# Substitutions in a minibinder against a polymerase nucleotidyl transferase domain

A helix-borne tryptophan, surrounded by several binder side chains, was the landmark of this site on a polymerase nucleotidyl transferase domain-containing protein from unclassified Deltaproteobacteria. All structures and binding effects here were computed rather than measured.

Target sequence: MRRMKLEKNVQKLLRVLKKEYHPEKIILFGSLPTGRVTPSSDVDLCIVKKNIPKRYWDRVKELAPILSENTDVGVDYVIWTPEEFNKELSENNFLKEEILKKGKILYECTV

Starting minibinder, 76 residues: MTKRERVDSLIREGARRVQEFWSNEAERTEASARVIMSLAEQLSDAVHDLGGGPDDRMAVQQLSILALRAWREVTR

In silico complex, binder last:
């Protein structure tokens, strides 16, 4: 039940993000790709996008309406430039494992 | 107040305000949500100014999400 609800929301979010936000990469991580879904599990997304505001809060204000209007579950996310993606994962082995090793690439822009 | 102390203070205050927002129904107001969003913005700026480490940047990301969840709760 919960897993199917999360999967349905992920597909909706993927469609909306590609259409309205145009990221370079979307990676699903956390409980869903690892199969450790509980009744309180949320969607965890790593979103990589070029040309986003320098201030992180401005990024969140820009993205949050798109995500909140298109889900009925909680969504946790990080949003990074490609350069920041490499930096953050190089500096945090837990995130590197969760996102690169255990995560699932949902979308990656080709050229 | 040092830049380190300001970041630490904002993290503590943000966490406290988020906890109060969800634990006390009387605190689930637009005014309270706006305070949390202001703290998220201030923390974002303070961490940038400090040049903080990965834990500081994660705190910004976490408080930002929590602030917007609070806003959604009171404007839904």
């Amino acid at each position: 039940m919960r897993r199917m609800k999360l999967e349905k929301n992920v597909q909706k979010l993927l469609r909306v993000l590609k259409k309205e936000y145009h990221p370079e990469k979307i990676i699903l991580f956390g409980s869903l790709p690892t199969g450790r879904v509980t009744p309180s599990s949320d969607v965890d997304l790593c979103i990589v996008k070029k040309n986003i505001p320098k201030r992180y809060w401005d990024r969140v204000k820009e993205l949050a309406p798109i995500l909140s209007e298109n889900t009925d579950v909680g969504v946790d996310y990080v949003i990074w430039t490609p350069e920041e993606f490499n930096k953050e994962l190089s500096e945090n082995n837990f995130l590197k494992e969760e996102i690169l090793k255990k995560g699932k690439i949902l979308y990656e822009c080709t050229v | 107040m040092t830049k380190r102390e300001r970041v630490d203070s904002l993290i503590r205050e943000g966490a406290r305000r988020v906890q109060e927002f969800w634990s006390n129904e009387a605190e689930r107001t637009e005014a309270s949500a706006r305070v949390i969003m202001s703290l998220a913005e201030q923390l974002s700026d303070a961490v940038h100014d400090l040049g903080g480490g990965p834990d500081d940047r994660m705190a910004v990301q976490q408080l930002s999400i929590l602030a917007l969840r609070a806003w959604r709760e009171v404007t839904r």

That tryptophan, Trp57, met Met37, Ala40 and Glu41 from the binder's helix 2, and Ser64, Ala67 and Leu68 from its helix 3. Each variant was compared with the parent sequence, meaning the best design up to that point. All substitutions were in the binder.

## 1. Positions 60, 61, 64 and 69

Val60 to Ser, Gln61 to Lys, Ser64 to Asp and Arg69 to Asp together scored far below the starting design. No reliable complex emerged. These helix 3 positions had contacted the target's Tyr56, Trp57 and Val60 and its acidic Asp42 and Asp76. Placing charges beside the rings and an acid beside the aspartates could both have hurt.

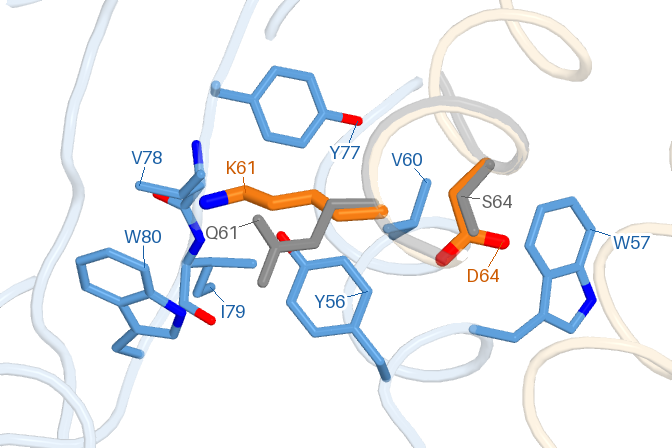
Gln61 to Lys and Ser64 to Asp overlaid on the parent pose near target Tyr56, Trp57 and Val60, with old side chains gray, new ones orange and target residues blue. Only one of the repeated predictions is pictured each time, with dashes for its possible hydrogen bonds; a bond that most other predictions lack is treated as absent in the text.

## 2. Position 61

Gln61 to Arg alone was predicted to weaken binding greatly. The glutamine had rested against the target's Tyr56, whereas the arginine variant could not be placed with confidence. The longer, charged side chain apparently did not suit this parent, which stayed in place.

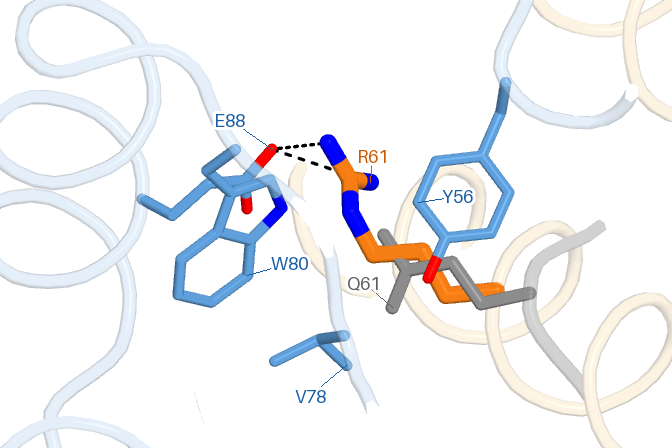
Gln61 to Arg beside target Tyr56, Val78, Trp80 and Glu88.

## 3. Position 44

Ser44 to Trp was inferior by the score. The helix 2 serine had only grazed the target, while tryptophan lay against its Lys54, Arg55 and Tyr56. However, the binder's Glu41 lost its salt bridge to target Arg55, and its Ala40 and Val60 lost their aromatic partners. The ring seemed to gain contacts at its neighbors' expense.

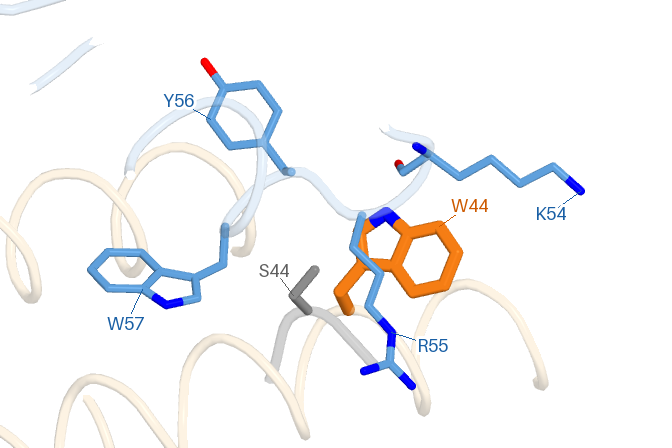
Ser44 to Trp beside target Lys54, Arg55, Tyr56 and Trp57.

## 4. Position 54

Pro54 to Ser was expected to enhance affinity substantially. In helix 3, proline had merely brushed the target's Glu91. Serine hydrogen-bonded to target Asn92, and the binder's Met58 gained contact with target Val78. A small polar residue able to donate hydrogen bonds plausibly suited this polar edge better. This variant became the parent sequence.

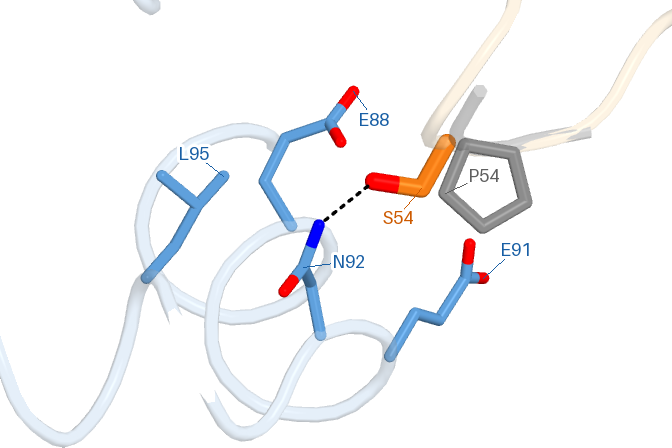
Pro54 to Ser near target Glu88, Glu91, Asn92 and Leu95.

## 5. Positions 45, 57, 68 and 69

Asp45 to Glu, Arg57 to His, Leu68 to Tyr and Arg69 to Lys gave a variant far inferior by the score. Its binding mode was unresolved. Binder Asp45, Arg57 and Arg69 had all formed salt bridges, and Leu68 had covered the target's Trp57, Val60 and Ala64. Altered reach, lost charge or added bulk could each have contributed.

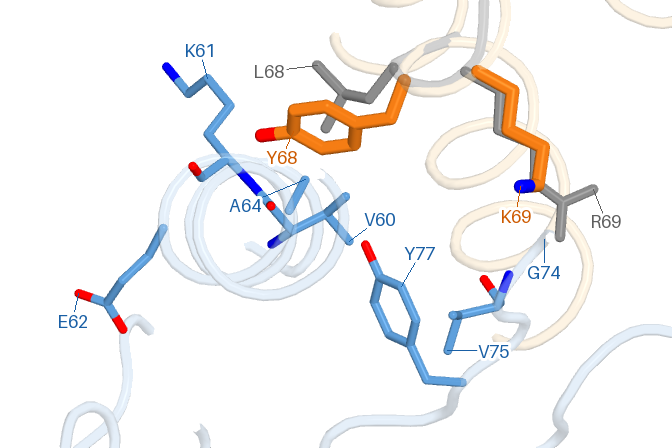
Leu68 to Tyr and Arg69 to Lys overlaid on the parent pose near target Val60, Ala64 and Val75.

## 6. Positions 40, 55, 58 and 72

Combining Ala40 to Leu, Asp55 to Thr, Met58 to Gln and Arg72 to Tyr was expected to reduce affinity sharply. Leu40 still touched the target's Trp57, but the binder's Glu41 lost both that ring and target Arg55, perhaps through crowding. Thr55 made no lasting contact, and Gln58 kept target Leu95 but not Val78. Tyr72 traded hydrogen bonds to the backbone of target Ser68 and Thr71 for contact with Ala64.

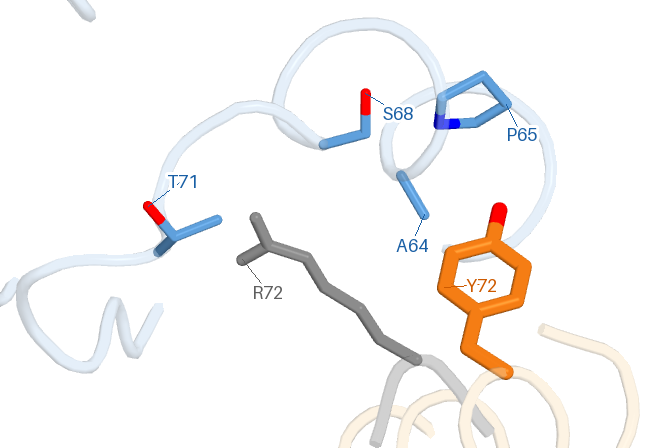
Arg72 to Tyr near target Ala64, Pro65, Ser68 and Thr71.

## 7. Positions 25, 48, 61 and 68

Glu25 to Pro, His48 to Glu, Gln61 to Arg and Leu68 to Ala together scored above the parent sequence. Glu48 turned a glancing contact with the target's Lys54 into a salt bridge. Arg61 kept glutamine's contacts with target Tyr56 and Val78 and added a salt bridge to Glu88. Ala68 gave up most of leucine's packing, and loop position 25 stayed clear of the target.

The new charge pairs offered a likely explanation, though neither was isolated. Arg61 had scored poorly in variant 2, so its effect seemed to depend on the surrounding sequence. All four substitutions were carried forward.

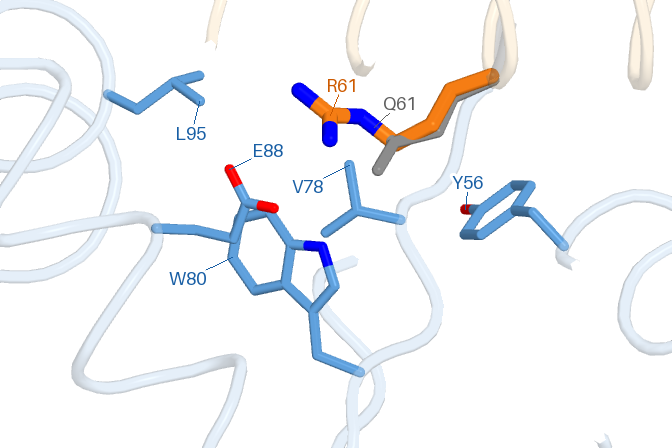
Gln61 to Arg beside target Tyr56, Val78, Trp80 and Glu88.

## 8. Positions 44, 48, 61 and 69

Ser44 to Ile, Glu48 to Gln, Arg61 to Trp and Arg69 to Tyr were jointly predicted to weaken binding severely. No dependable placement was found. The set removed the binder groups that had formed salt bridges with the target's Lys54, Glu88 and Asp76, along with the serine that now hydrogen-bonded to the backbone of target Trp57.

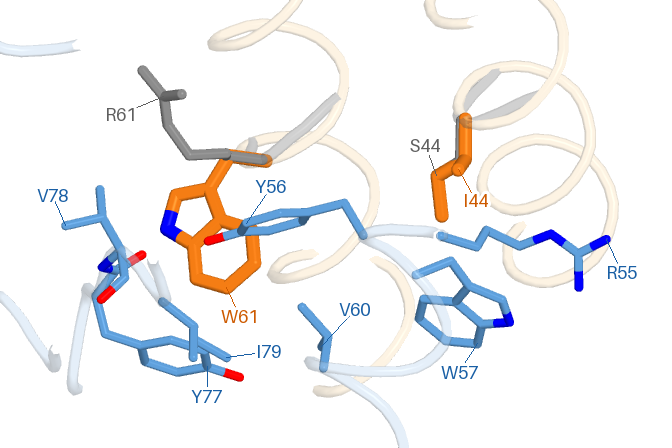
Arg61 to Trp and Ser44 to Ile overlaid on the parent pose near target Arg55, Tyr56, Trp57 and Val78.

## 9. Position 61

Arg61 to Phe scored far below the parent sequence. Phenylalanine nestled among the target's Tyr56, Val78, Trp80 and Glu88, but could not form a salt bridge. The binder's Ser44 also lost its hold on target Arg55 and the Trp57 backbone. Extra aromatic contact apparently did not repay these losses.

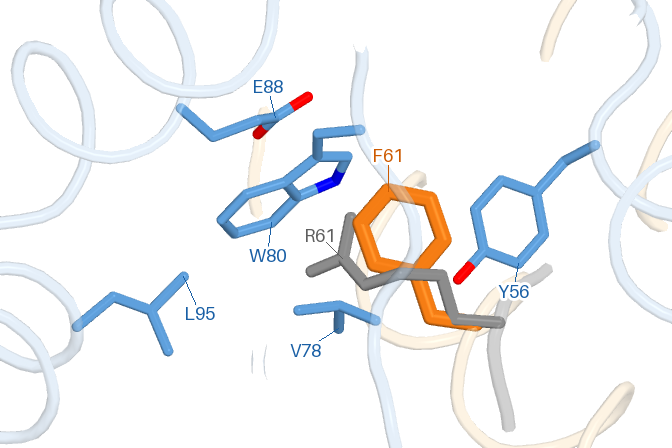
Arg61 to Phe among target Tyr56, Val78, Trp80 and Glu88.

## 10. Positions 58 and 62

Met58 to Ala with Gln62 to Glu was superior by the score. In helix 3, alanine gave up methionine's contact with the target's Leu95, and neither residue at position 62 consistently touched the target. The contacts did not explain the gain. Both substitutions entered the parent sequence.

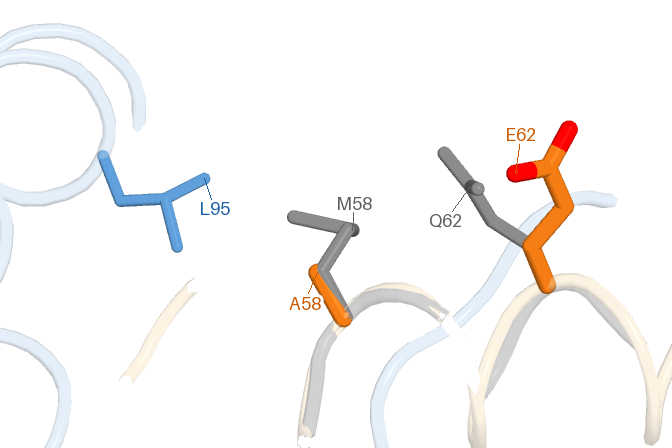
Met58 to Ala and Gln62 to Glu, with target Leu95.

## 11. Positions 26 and 44

Ala26 to Ser with Ser44 to Asp was expected to reduce affinity. Loop position 26 remained off the interface. Asp44 kept serine's contacts and added a hydrogen bond to the backbone of target Tyr56, but the binder's Glu41 and Val60 lost packing against target Arg55 and Tyr56, respectively. As with tryptophan, a replacement at 44 seemed to unsettle its neighbors.

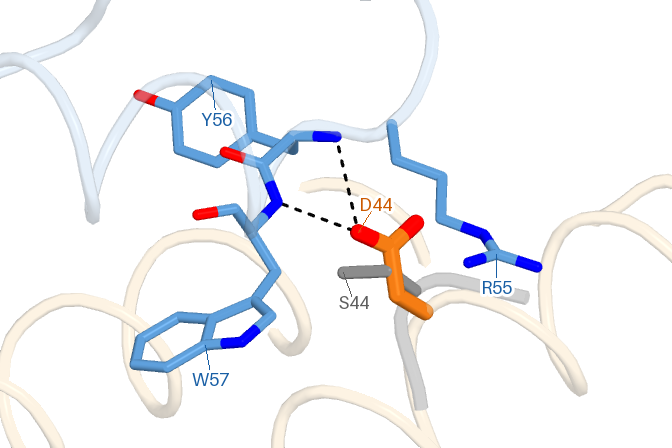
Ser44 to Asp beside target Arg55, Tyr56 and Trp57.

## 12. Position 44

Ser44 to Met proved far inferior by the score. The model gave no convincing complex. Serine had fitted against the target's Arg55 and hydrogen-bonded to the Trp57 backbone. Methionine was longer and lacked the hydroxyl, and either difference may have mattered.

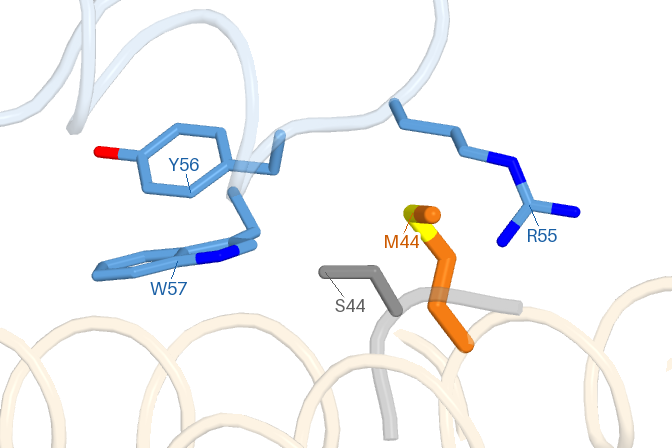
Ser44 to Met beside target Arg55, Tyr56 and Trp57.

## 13. Position 69

Arg69 to Glu was predicted to weaken binding markedly. Arginine had paired with the target's Asp42 and Asp76 and hydrogen-bonded to the Val75 backbone, while glutamate held no persistent contact. This single charge reversal suggested that the acidic patch needed a positive partner.

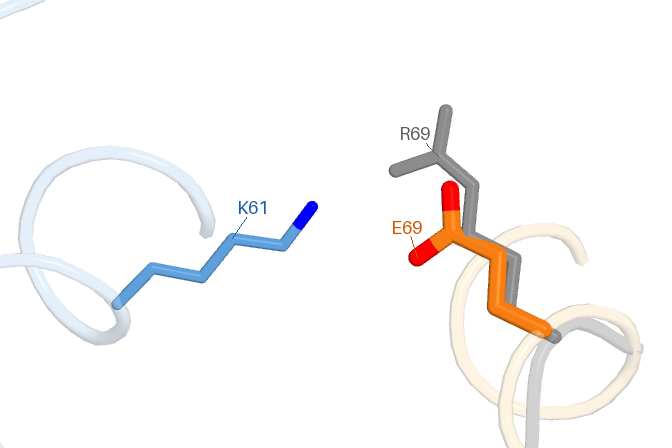
Arg69 to Glu, with the old binder overlaid on the new pose and target Lys61 drawn.

## 14. Positions 37, 44, 57 and 64

Met37 to Leu, Ser44 to Asp, Arg57 to Val and Ser64 to Ala together scored far below the parent sequence. The variant's position on the target was uncertain. Three of the original residues had contacted the target's Trp57, and binder Arg57 had formed salt bridges with target Glu88 and Glu91. No one change could be blamed.

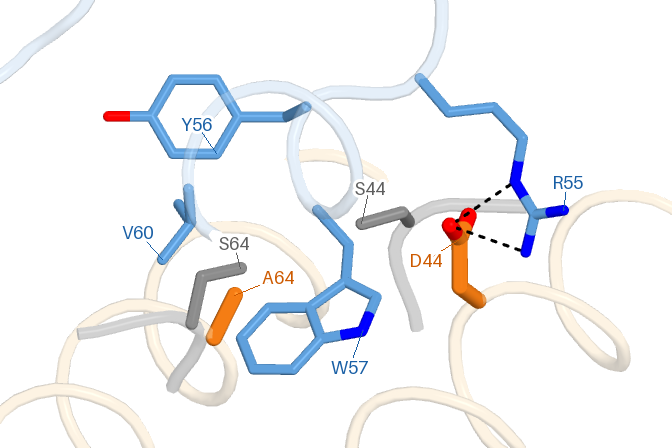
Ser64 to Ala and Ser44 to Asp near target Arg55, Tyr56, Trp57 and Val60.

## 15. Position 57

For Arg57 to Ile, a large reduction in affinity was expected. No trustworthy arrangement was obtained. Although the arginine had sat near the target's like-charged Lys87, its salt bridges to Glu88 and Glu91 probably outweighed that cost. A short hydrophobic side chain could replace neither.

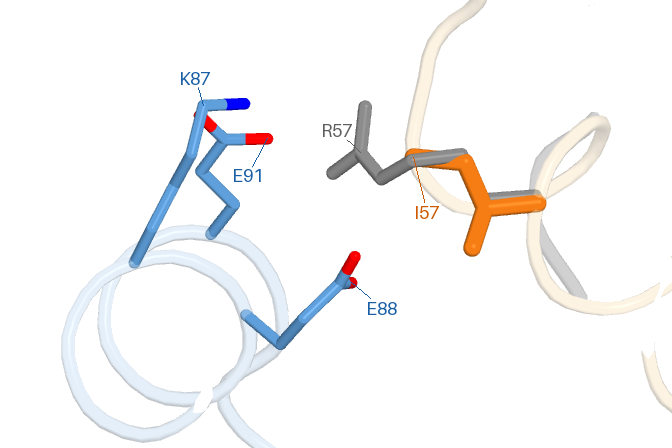
Arg57 to Ile overlaid on the parent pose near target Lys87, Glu88 and Glu91.

## 16. Position 65

Ile65 to Trp was far inferior to the parent sequence by the score. Isoleucine had lain across Asp76 and Tyr77 on a target strand. Tryptophan hydrogen-bonded to Asp76 but left Tyr77, and the binder's Arg69 lost its bonds to target Asp76 and Val75. The large ring probably displaced that arginine, one helical turn away.

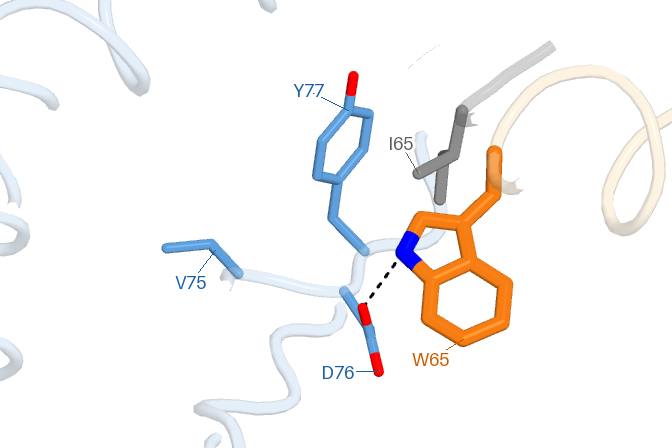
Ile65 to Trp beside target Val75, Asp76 and Tyr77.

## 17. Positions 44 and 61

Ser44 to Arg with Arg61 to Ala was predicted to weaken binding greatly. The pair yielded no credible complex. It put a long, positive side chain where serine had touched the target's Arg55, and removed the one reaching target Tyr56, Val78 and Glu88. Either could have been costly.

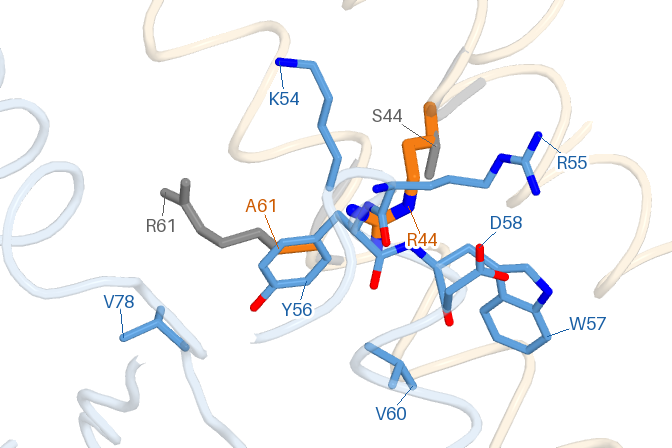
Arg61 to Ala and Ser44 to Arg overlaid on the parent pose near target Arg55, Tyr56, Trp57 and Val78.

## 18. Positions 61, 65, 67 and 72

Arg61 to Ala, Ile65 to Leu, Ala67 to Gly and Arg72 to Ile scored far below the parent sequence. The model could not settle on an interface. These helix 3 residues had reached the target's Glu88, Tyr77, Trp57 and Ser68, respectively. Besides any lost contacts, glycine may have loosened the helix.

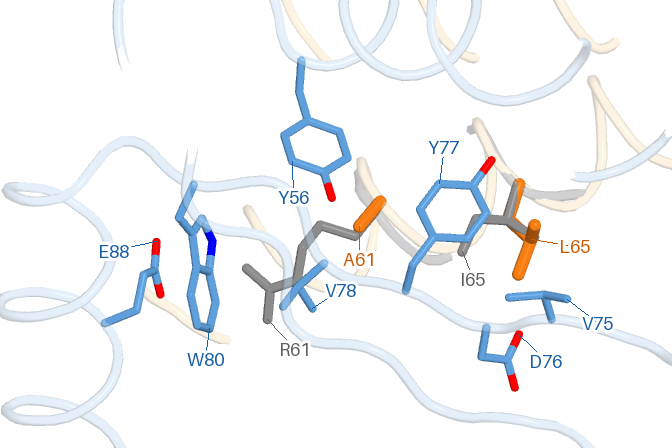
Arg61 to Ala and Ile65 to Leu overlaid on the parent pose near target Tyr56, Asp76, Tyr77 and Glu88.

## 19. Positions 37 and 66

Met37 to Leu with Leu66 to Glu was expected to reduce affinity considerably. Leu37 still met the target's Trp57 and position 66 remained off the interface, but the binder's Ser44 lost its backbone hydrogen bond. The contacts hardly explained so large a drop. Glutamate might have disturbed the binder's own packing.

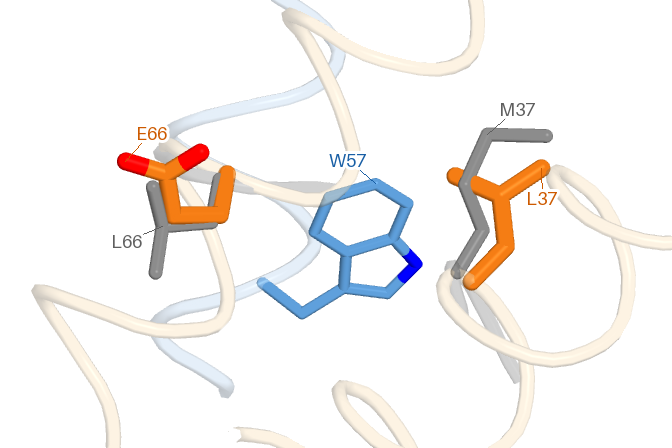
Met37 to Leu and Leu66 to Glu, with target Trp57.

## What the predictions favored

Variant 10 was the best design overall and scored far above the start, with a confidently modelled interface. It carried Glu25 to Pro, His48 to Glu, Pro54 to Ser, Met58 to Ala, Gln61 to Arg, Gln62 to Glu and Leu68 to Ala.

Final sequence: MTKRERVDSLIREGARRVQEFWSNPAERTEASARVIMSLAEQLSDAVEDLGGGSDDRAAVRELSILAARAWREVTR

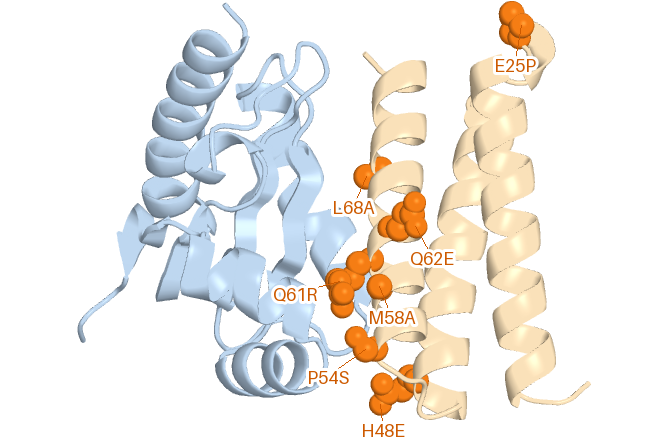
The final complex, with the target pale blue, the binder pale orange and side chains that differ from the start as orange spheres.

The predictions favored small or aliphatic side chains around the target's aromatic pair. Binder Met37, Ala40, Ser64 and Ala67 met target Trp57, and binder Val60 met Tyr56. Serine was preferred at 44, where it hydrogen-bonded to the target backbone. Serine also outscored proline at 54, although its bond to target Asn92 was not among the final contacts.

Around this core, the predictions favored complementary charges. On helix 2, Glu41 and Asp45 faced the target's Arg55, and Glu48 faced Lys54. On helix 3, Arg57 paired with target Glu88 and Glu91, and Arg69 with Asp42 and Asp76. Arg61 also reached target Glu88, but was favored only alongside other substitutions.

The changes to avoid, by these predictions, were larger residues at 44, a bulky ring in place of Ile65, and loss of charge at 57, 69 or, once established, 61. Added contacts were a poor bargain when they cost the neighboring salt bridges and hydrogen bonds.